The target was DNA (cytosine-5-)-methyltransferase from a Bacillota bacterium.

Target sequence: MSAKPSKKVIRNFGETKGEAIMRQALEMKKIPFEQEAMIGYYRVDFLIESAKAVIEIDGVSHIVLDTQKRDMRKSDFLQEQGYILFRFSDEAIFKDVFACLAEVQQHIKAYSKWKVTPGS

Starting minibinder sequence: QPRRLSEEEKARLLREARERANREMRRWQREDDRWYASGDRSSEKMEEFRRRMREILQRFIDTFDAVMAN

A model of the two together, with the target as the first chain:
Amino acid sequence: MSAKPSKKVIRNFGETKGEAIMRQALEMKKIPFEQEAMIGYYRVDFLIESAKAVIEIDGVSHIVLDTQKRDMRKSDFLQEQGYILFRFSDEAIFKDVFACLAEVQQHIKAYSKWKVTPGS
Amino acid sequence: QPRRLSEEEKARLLREARERANREMRRWQREDDRWYASGDRSSEKMEEFRRRMREILQRFIDTFDAVMAN
């Protein structure tokens, strides 16, 4: 009797496996972050405020057209606010989360170099 | 244990540790796909998944730290 189980993807019960892997990787690398942060109207999976970086982990629901349009508007908004968006699929995370995180860490390193000079 | 290992050997050890971690994560992905298809125990499997991933990642980090301390 597997009638469509109601999706209680409301809060912490909705963390996907890809998100859990990235979260644990961020924690082990001691990179400060906020999970499910709000930037304007948009909720993002991970925010690394010190480097103006956002990480989004895309699951299978990404193929819905309304989701794709919203993703484009979110990306434009975040870029307009000065954030860099890193988007990874669940599959990419399962294959090699360290490769994904290396891209983010490369940005963090570059951003720190820039941040030292400007008062912003 | 500064420099007891050559830079080449350090790189090899870290690559092997990373590959091992990635293989184990892919194993868990396959098991998880079967559970997801069953549709039934996401929260208990999710907690087990989190614990297993933490162990895999921690082993990689421990290896990284040990190699870099050499």

All structures and binding effects described here were predicted by computation, not measured in a laboratory.

## Trial 1

The double edit p.Gln29Glu/p.Met46Trp far outperformed the starting design in silico and became the incumbent. In binder helix 2, Met46 had touched only target Lys17, whereas the larger Trp46 also covered target Phe13, Thr16 and Ala20. In helix 1, Glu29 kept the glutamine's contact with target Phe94 and added a backbone hydrogen bond with Lys17. Broader burial and the new bond may both have helped, but neither edit was tested alone.

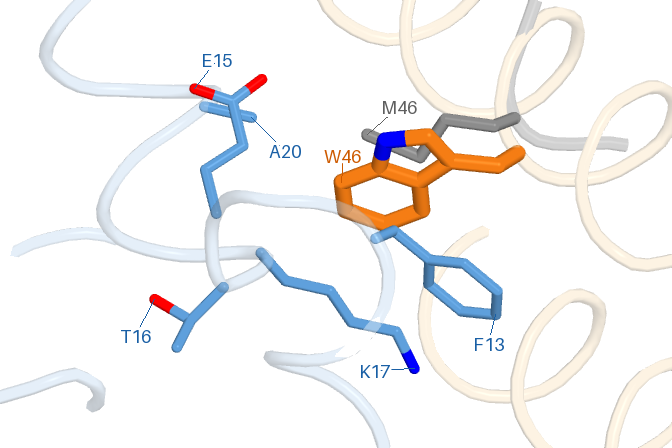
The p.Met46Trp site, with the old side chain in gray, the new in orange, and target Phe13, Thr16, Lys17 and Ala20 in blue. In every panel, a dashed line is a polar contact in that particular model; some don't hold up in repeat predictions, and the text doesn't count them.

## Trial 2

The pair p.Asp33Glu/p.Arg54Ala was predicted to be strongly deleterious. Binder Asp33 had formed a salt bridge with target Lys17, while binder Arg54 had paired with target Glu27 and rested against Gln24 and Met28. The variant could not be placed reliably on the target. Losing arginine's reach and charge was a plausible cause, although the longer acid at position 33 may have contributed.

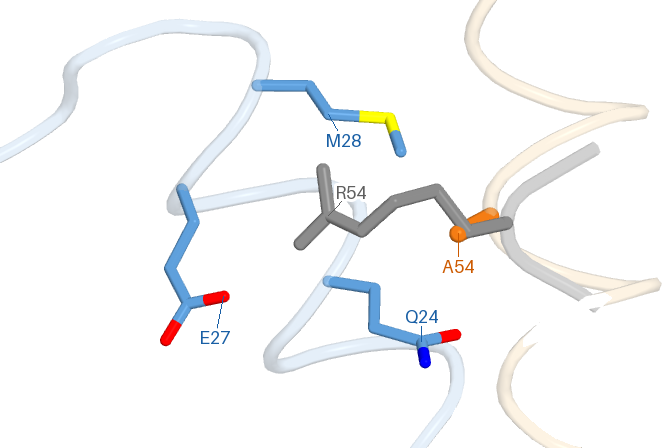
The p.Arg54Ala site beside target Gln24, Glu27 and Met28.

## Trial 3

In silico, p.Ser42His/p.Arg54His underperformed the incumbent by a wide margin. Binder loop residue Ser42 had made no consistent target contact, and the variant's binding mode was uncertain. Histidine, shorter than arginine and mostly uncharged, probably could not maintain the bridge from position 54 to target Glu27, though the loop edit might also have mattered.

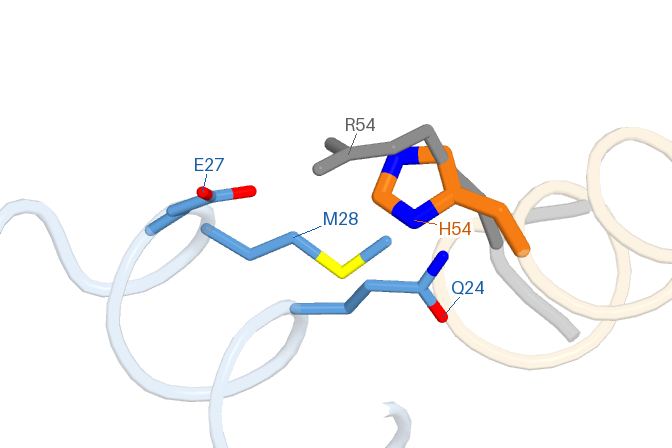
The p.Arg54His edit overlaid on the earlier pose, with target Gln24, Glu27 and Met28.

## Trial 4

The single edit p.Asp32Tyr was predicted to be highly deleterious. Asp32, in binder helix 1, had formed a salt bridge with target Lys17, which neutral tyrosine cannot do. No dependable complex emerged, suggesting that this incumbent relied on that charge pair.

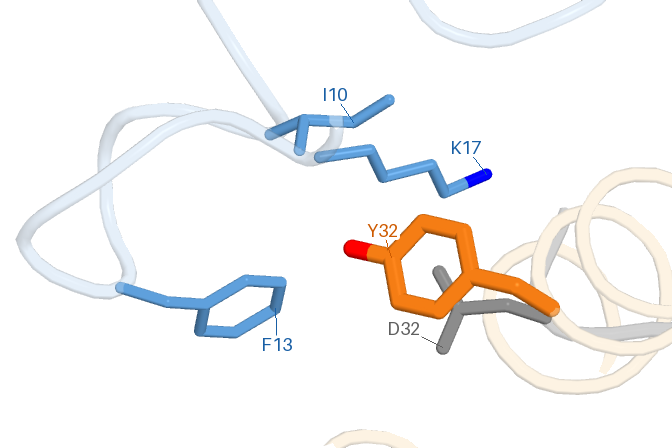
The p.Asp32Tyr edit on the earlier pose, near target Ile10, Phe13 and Lys17.

## Trial 5

With p.Phe49Gln, the design greatly underperformed in silico. The ring of Phe49, in binder helix 2, had lain against target Lys17, and the variant had no well-defined placement. A polar amide may have offered poorer support to the lysine's hydrocarbon stem or to the binder's own fold.

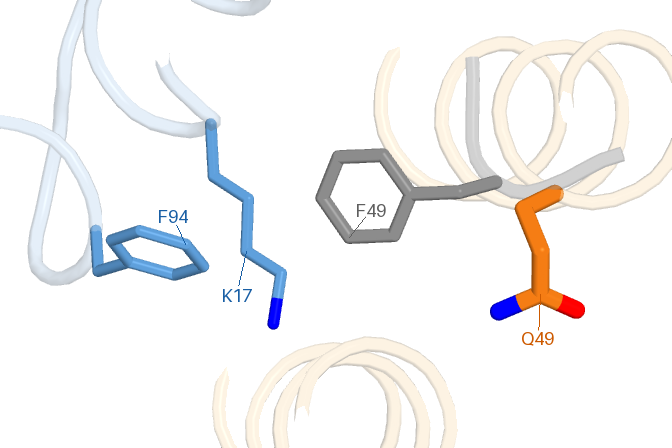
The p.Phe49Gln edit on the earlier pose, with target Lys17 and Phe94.

## Trial 6

A large deleterious effect was predicted for p.Tyr36Trp/p.Leu57Thr. Binder Tyr36 had touched target Val9, and binder Leu57 had nestled against target Met28 and Phe98. The new contacts were unresolved. Small, polar threonine likely suited that hydrophobic patch poorly, but its effect was not separated from the tryptophan's.

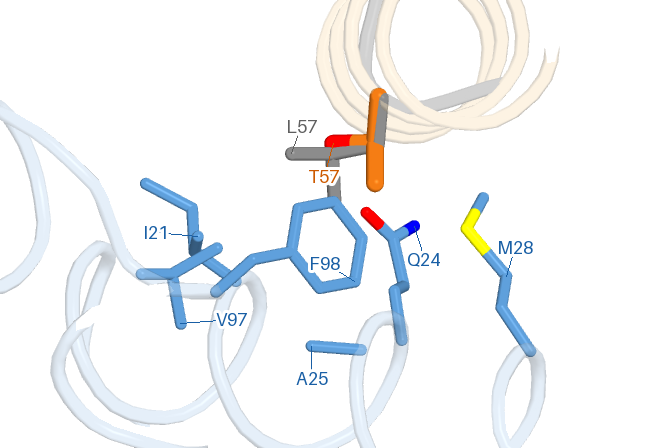
The p.Leu57Thr edit on the earlier pose, facing target Ile21, Gln24, Met28 and Phe98.

## Trial 7

The conservative edit p.Arg50Lys was predicted to be strongly beneficial and was carried forward. Like arginine, Lys50 in binder helix 2 made a backbone hydrogen bond with target Gln24 and sat near the like-charged target Arg23. It gave up a salt bridge to target Glu15 and contact with Ala20, while binder Trp46 lost target Phe13. These contacts did not explain the gain.

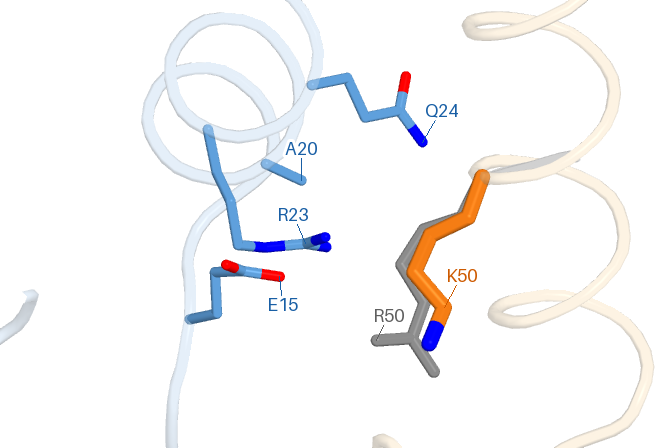
The p.Arg50Lys site among target Glu15, Ala20, Arg23 and Gln24.

## Trial 8

The combination p.Asp32Tyr/p.Ser43Arg severely underperformed the new incumbent in silico. Neither position engaged the target consistently before or after editing. The binder nevertheless shifted: its Arg18 lost a salt bridge to target Asp96, and its Trp46 and Phe49 left target Lys17. The harm therefore appeared indirect and could not be assigned to either edit.

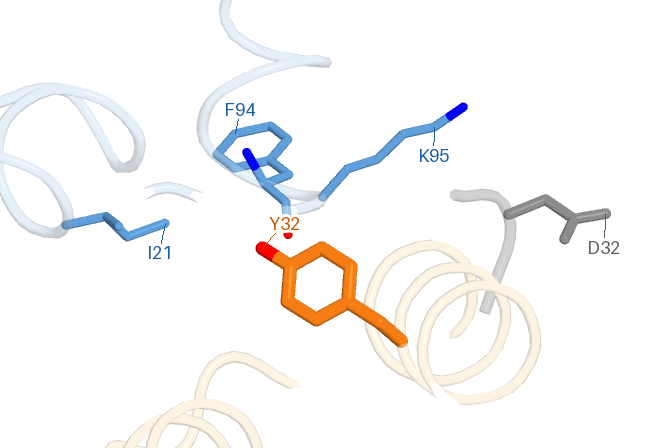
The p.Asp32Tyr site, with the old binder overlaid on the new pose and target Ile21, Phe94 and Lys95 drawn.

## Trial 9

Together, p.Trp46Arg/p.Gln58Tyr were predicted to be very deleterious. Binder Trp46 had covered target Glu15, Lys17 and Ala20, whereas binder Gln58 had only grazed target Met28. No reliable arrangement was found. Exchanging a broad ring for a positive charge beside Lys17 was a possible cause, though it was not isolated.

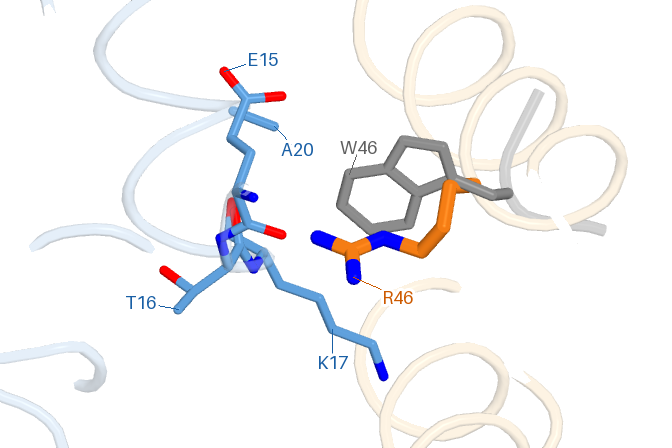
The p.Trp46Arg edit on the earlier pose, with target Glu15, Thr16, Lys17 and Ala20.

## Trial 10

The pair p.Asp32Tyr/p.Ile61Phe outperformed the incumbent in silico, and both edits were kept. Binder Phe61 retained isoleucine's contacts with target Met28 and Phe98 and also reached Lys29 and Leu101. The binder shifted, its Tyr32 meeting target Lys17 as its Trp46 and Phe49 withdrew from that residue. Binder Arg18 and Ala21 gained contact with target Phe98, and binder Asn22 hydrogen-bonded to target Asp96.

Fuller coverage of the hydrophobic patch may have favored a pose that accommodated Tyr32, which had appeared in two poor variants. However, Phe61 was not tested alone.

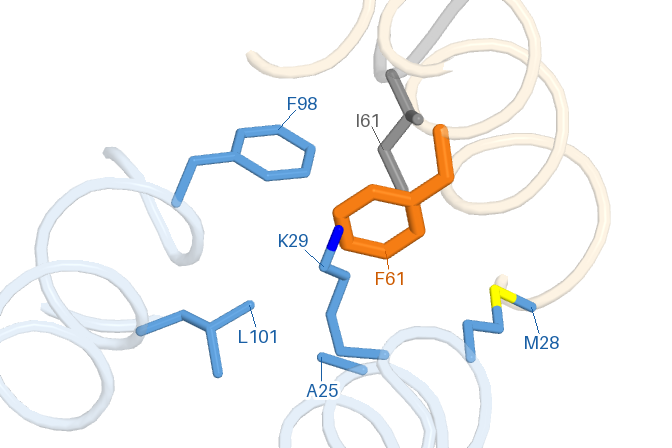
The p.Ile61Phe site among target Ala25, Met28, Lys29, Phe98 and Leu101.

## Trial 11

Predictions for p.Arg18Gln/p.Glu29Asp were strongly deleterious. Binder Arg18 had bridged to target Asp96 and leaned on Phe98; binder Glu29 had bridged to target Lys17 and touched Phe94. The variant's position was uncertain, but removing one charge and shortening the other side chain could have weakened both salt bridges.

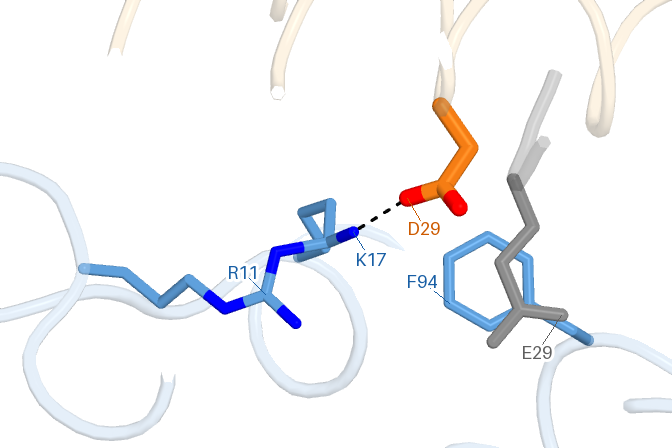
The p.Glu29Asp site near target Arg11, Lys17 and Phe94.

## Trial 12

The edit p.Met25Ile was predicted to be neutral and was not kept. In binder helix 1, isoleucine preserved contact with target Phe94 and exchanged Ile21 for Phe98. Gains elsewhere included a salt bridge from binder Arg26 to target Glu91 and a hydrogen bond from binder Tyr32 to target Asn12. Binder Asn22 lost its hydrogen bond, and binder Trp28 left target Lys17 and Phe94. These changes apparently balanced.

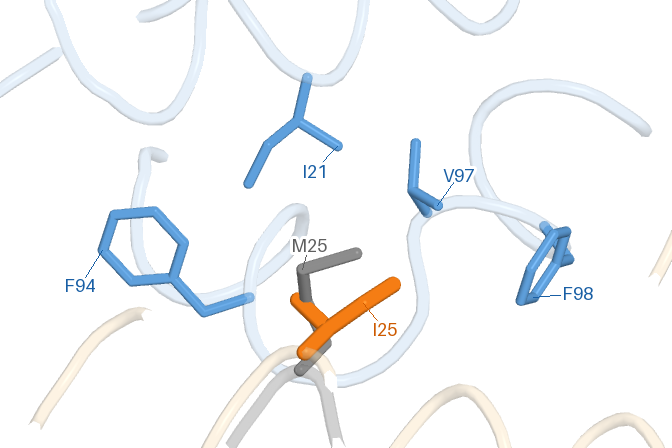
The p.Met25Ile site facing target Ile21, Phe94, Val97 and Phe98.

## Trial 13

The charge reversal p.Asp65Lys underperformed heavily in silico. Asp65, late in binder helix 2, had only brushed target Lys29, yet the variant yielded no trustworthy complex. Repulsion between the lysines was possible, but so slight a contact did not readily explain the size of the effect.

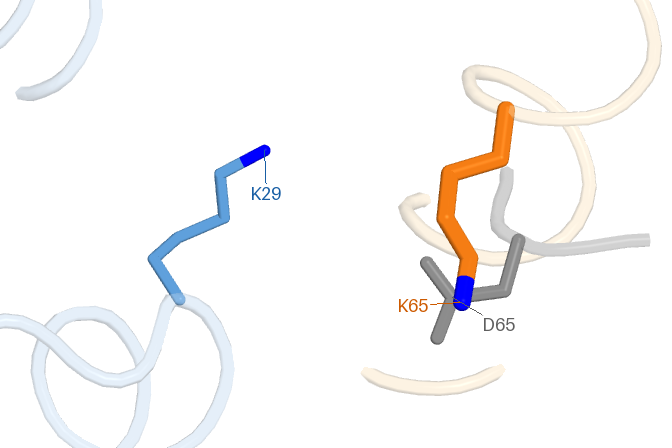
The p.Asp65Lys site beside target Lys29.

## Trial 14

The variant p.Asn22Tyr/p.Phe61Leu was predicted to be highly deleterious. Binder Asn22 had hydrogen-bonded to target Asp96, and binder Phe61 had spanned the patch around target Met28 and Phe98. The new interface was unresolved. Tyrosine may have crowded the first site, leucine may have underfilled the second, or both.

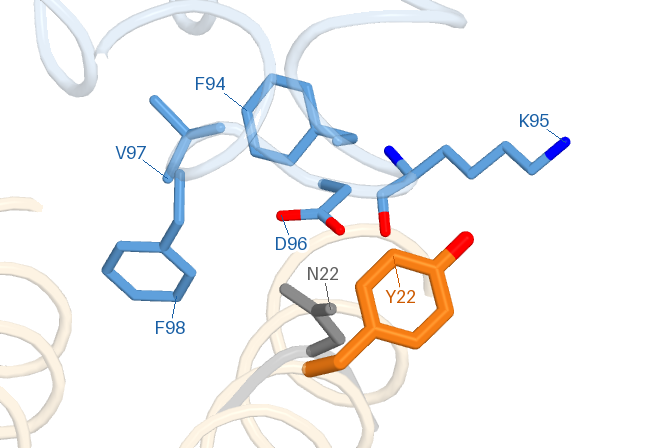
The p.Asn22Tyr edit on the earlier pose, with target Phe94, Asp96 and Phe98.

## Trial 15

On its own, p.Phe61Gln far underperformed the incumbent in silico. The binder's ring had contacted target Met28, Lys29, Phe98 and Leu101, and no convincing placement was obtained without it. This largely nonpolar surface probably offered little compensation for stripping water from glutamine's amide.

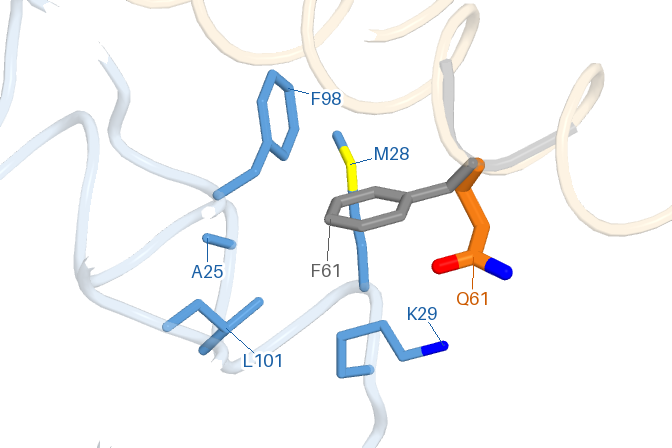
The p.Phe61Gln edit on the earlier pose, among target Met28, Lys29, Phe98 and Leu101.

## Trial 16

A strongly deleterious outcome was computed for p.Tyr32Ser/p.Arg41Met. Binder Tyr32 had rested on target Lys17, and Arg41 in the binder loop on target Phe13. Replacement contacts could not be established. Serine lacks tyrosine's reach, and methionine lacks arginine's charged group for engaging a ring, so either edit might have been responsible.

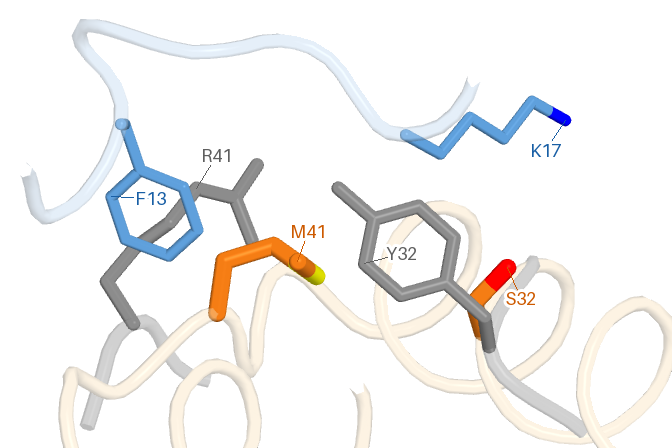
The p.Tyr32Ser/p.Arg41Met edits on the earlier pose, with target Phe13 and Lys17.

## Trial 17

In silico, p.Met53Phe greatly underperformed the incumbent. Met53, in binder helix 2, had fitted against target Ala20, Ile21 and Gln24. The variant lacked a clear binding mode, perhaps because a rigid ring could not follow the target helix as flexible methionine had.

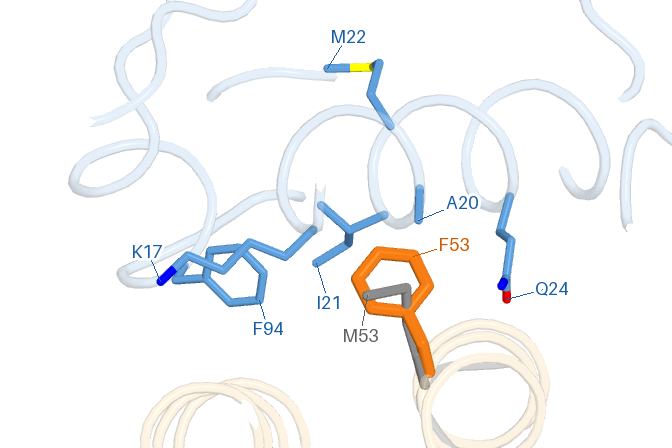
The p.Met53Phe edit on the earlier pose, facing target Ala20, Ile21 and Gln24.

## Resulting design and target preferences

The best design, from trial 10, carried p.Gln29Glu/p.Asp32Tyr/p.Met46Trp/p.Arg50Lys/p.Ile61Phe. It far outperformed the start in silico, and its interface was predicted with confidence.

Final sequence: QPRRLSEEEKARLLREARERANREMRRWEREYDRWYASGDRSSEKWEEFKRRMREILQRFFDTFDAVMAN

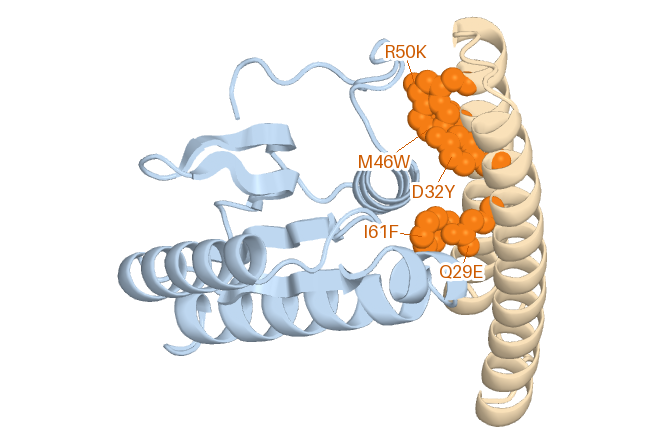
The final complex, with the target in pale blue, the binder in pale orange and side chains that differ from the start as orange spheres.

The predictions favored hydrophobic coverage of target Ile21, Met28, Phe94, Phe98 and Leu101. The binder supplied this through aromatic Phe61, aliphatic Leu57, flexible Met53 and either methionine or isoleucine at position 25. Around target Lys17, the favored arrangement combined binder acids Glu29 and Asp33 with the rings of Trp28 and Tyr32, although Tyr32 succeeded only alongside Phe61. Target Asp96 was met by positive Arg18 and the small amide of Asn22. Helix 2 fared best with a broad ring at 46, lysine rather than arginine at 50, and arginine retained at 54.

Single edits argued against glutamine at binder positions 49 and 61, phenylalanine at 53 and lysine at 65. Less directly, predictions for paired edits discouraged shortening the side chains at 18, 29, 54 and 57, enlarging the one at 22, or placing a positive charge at 46.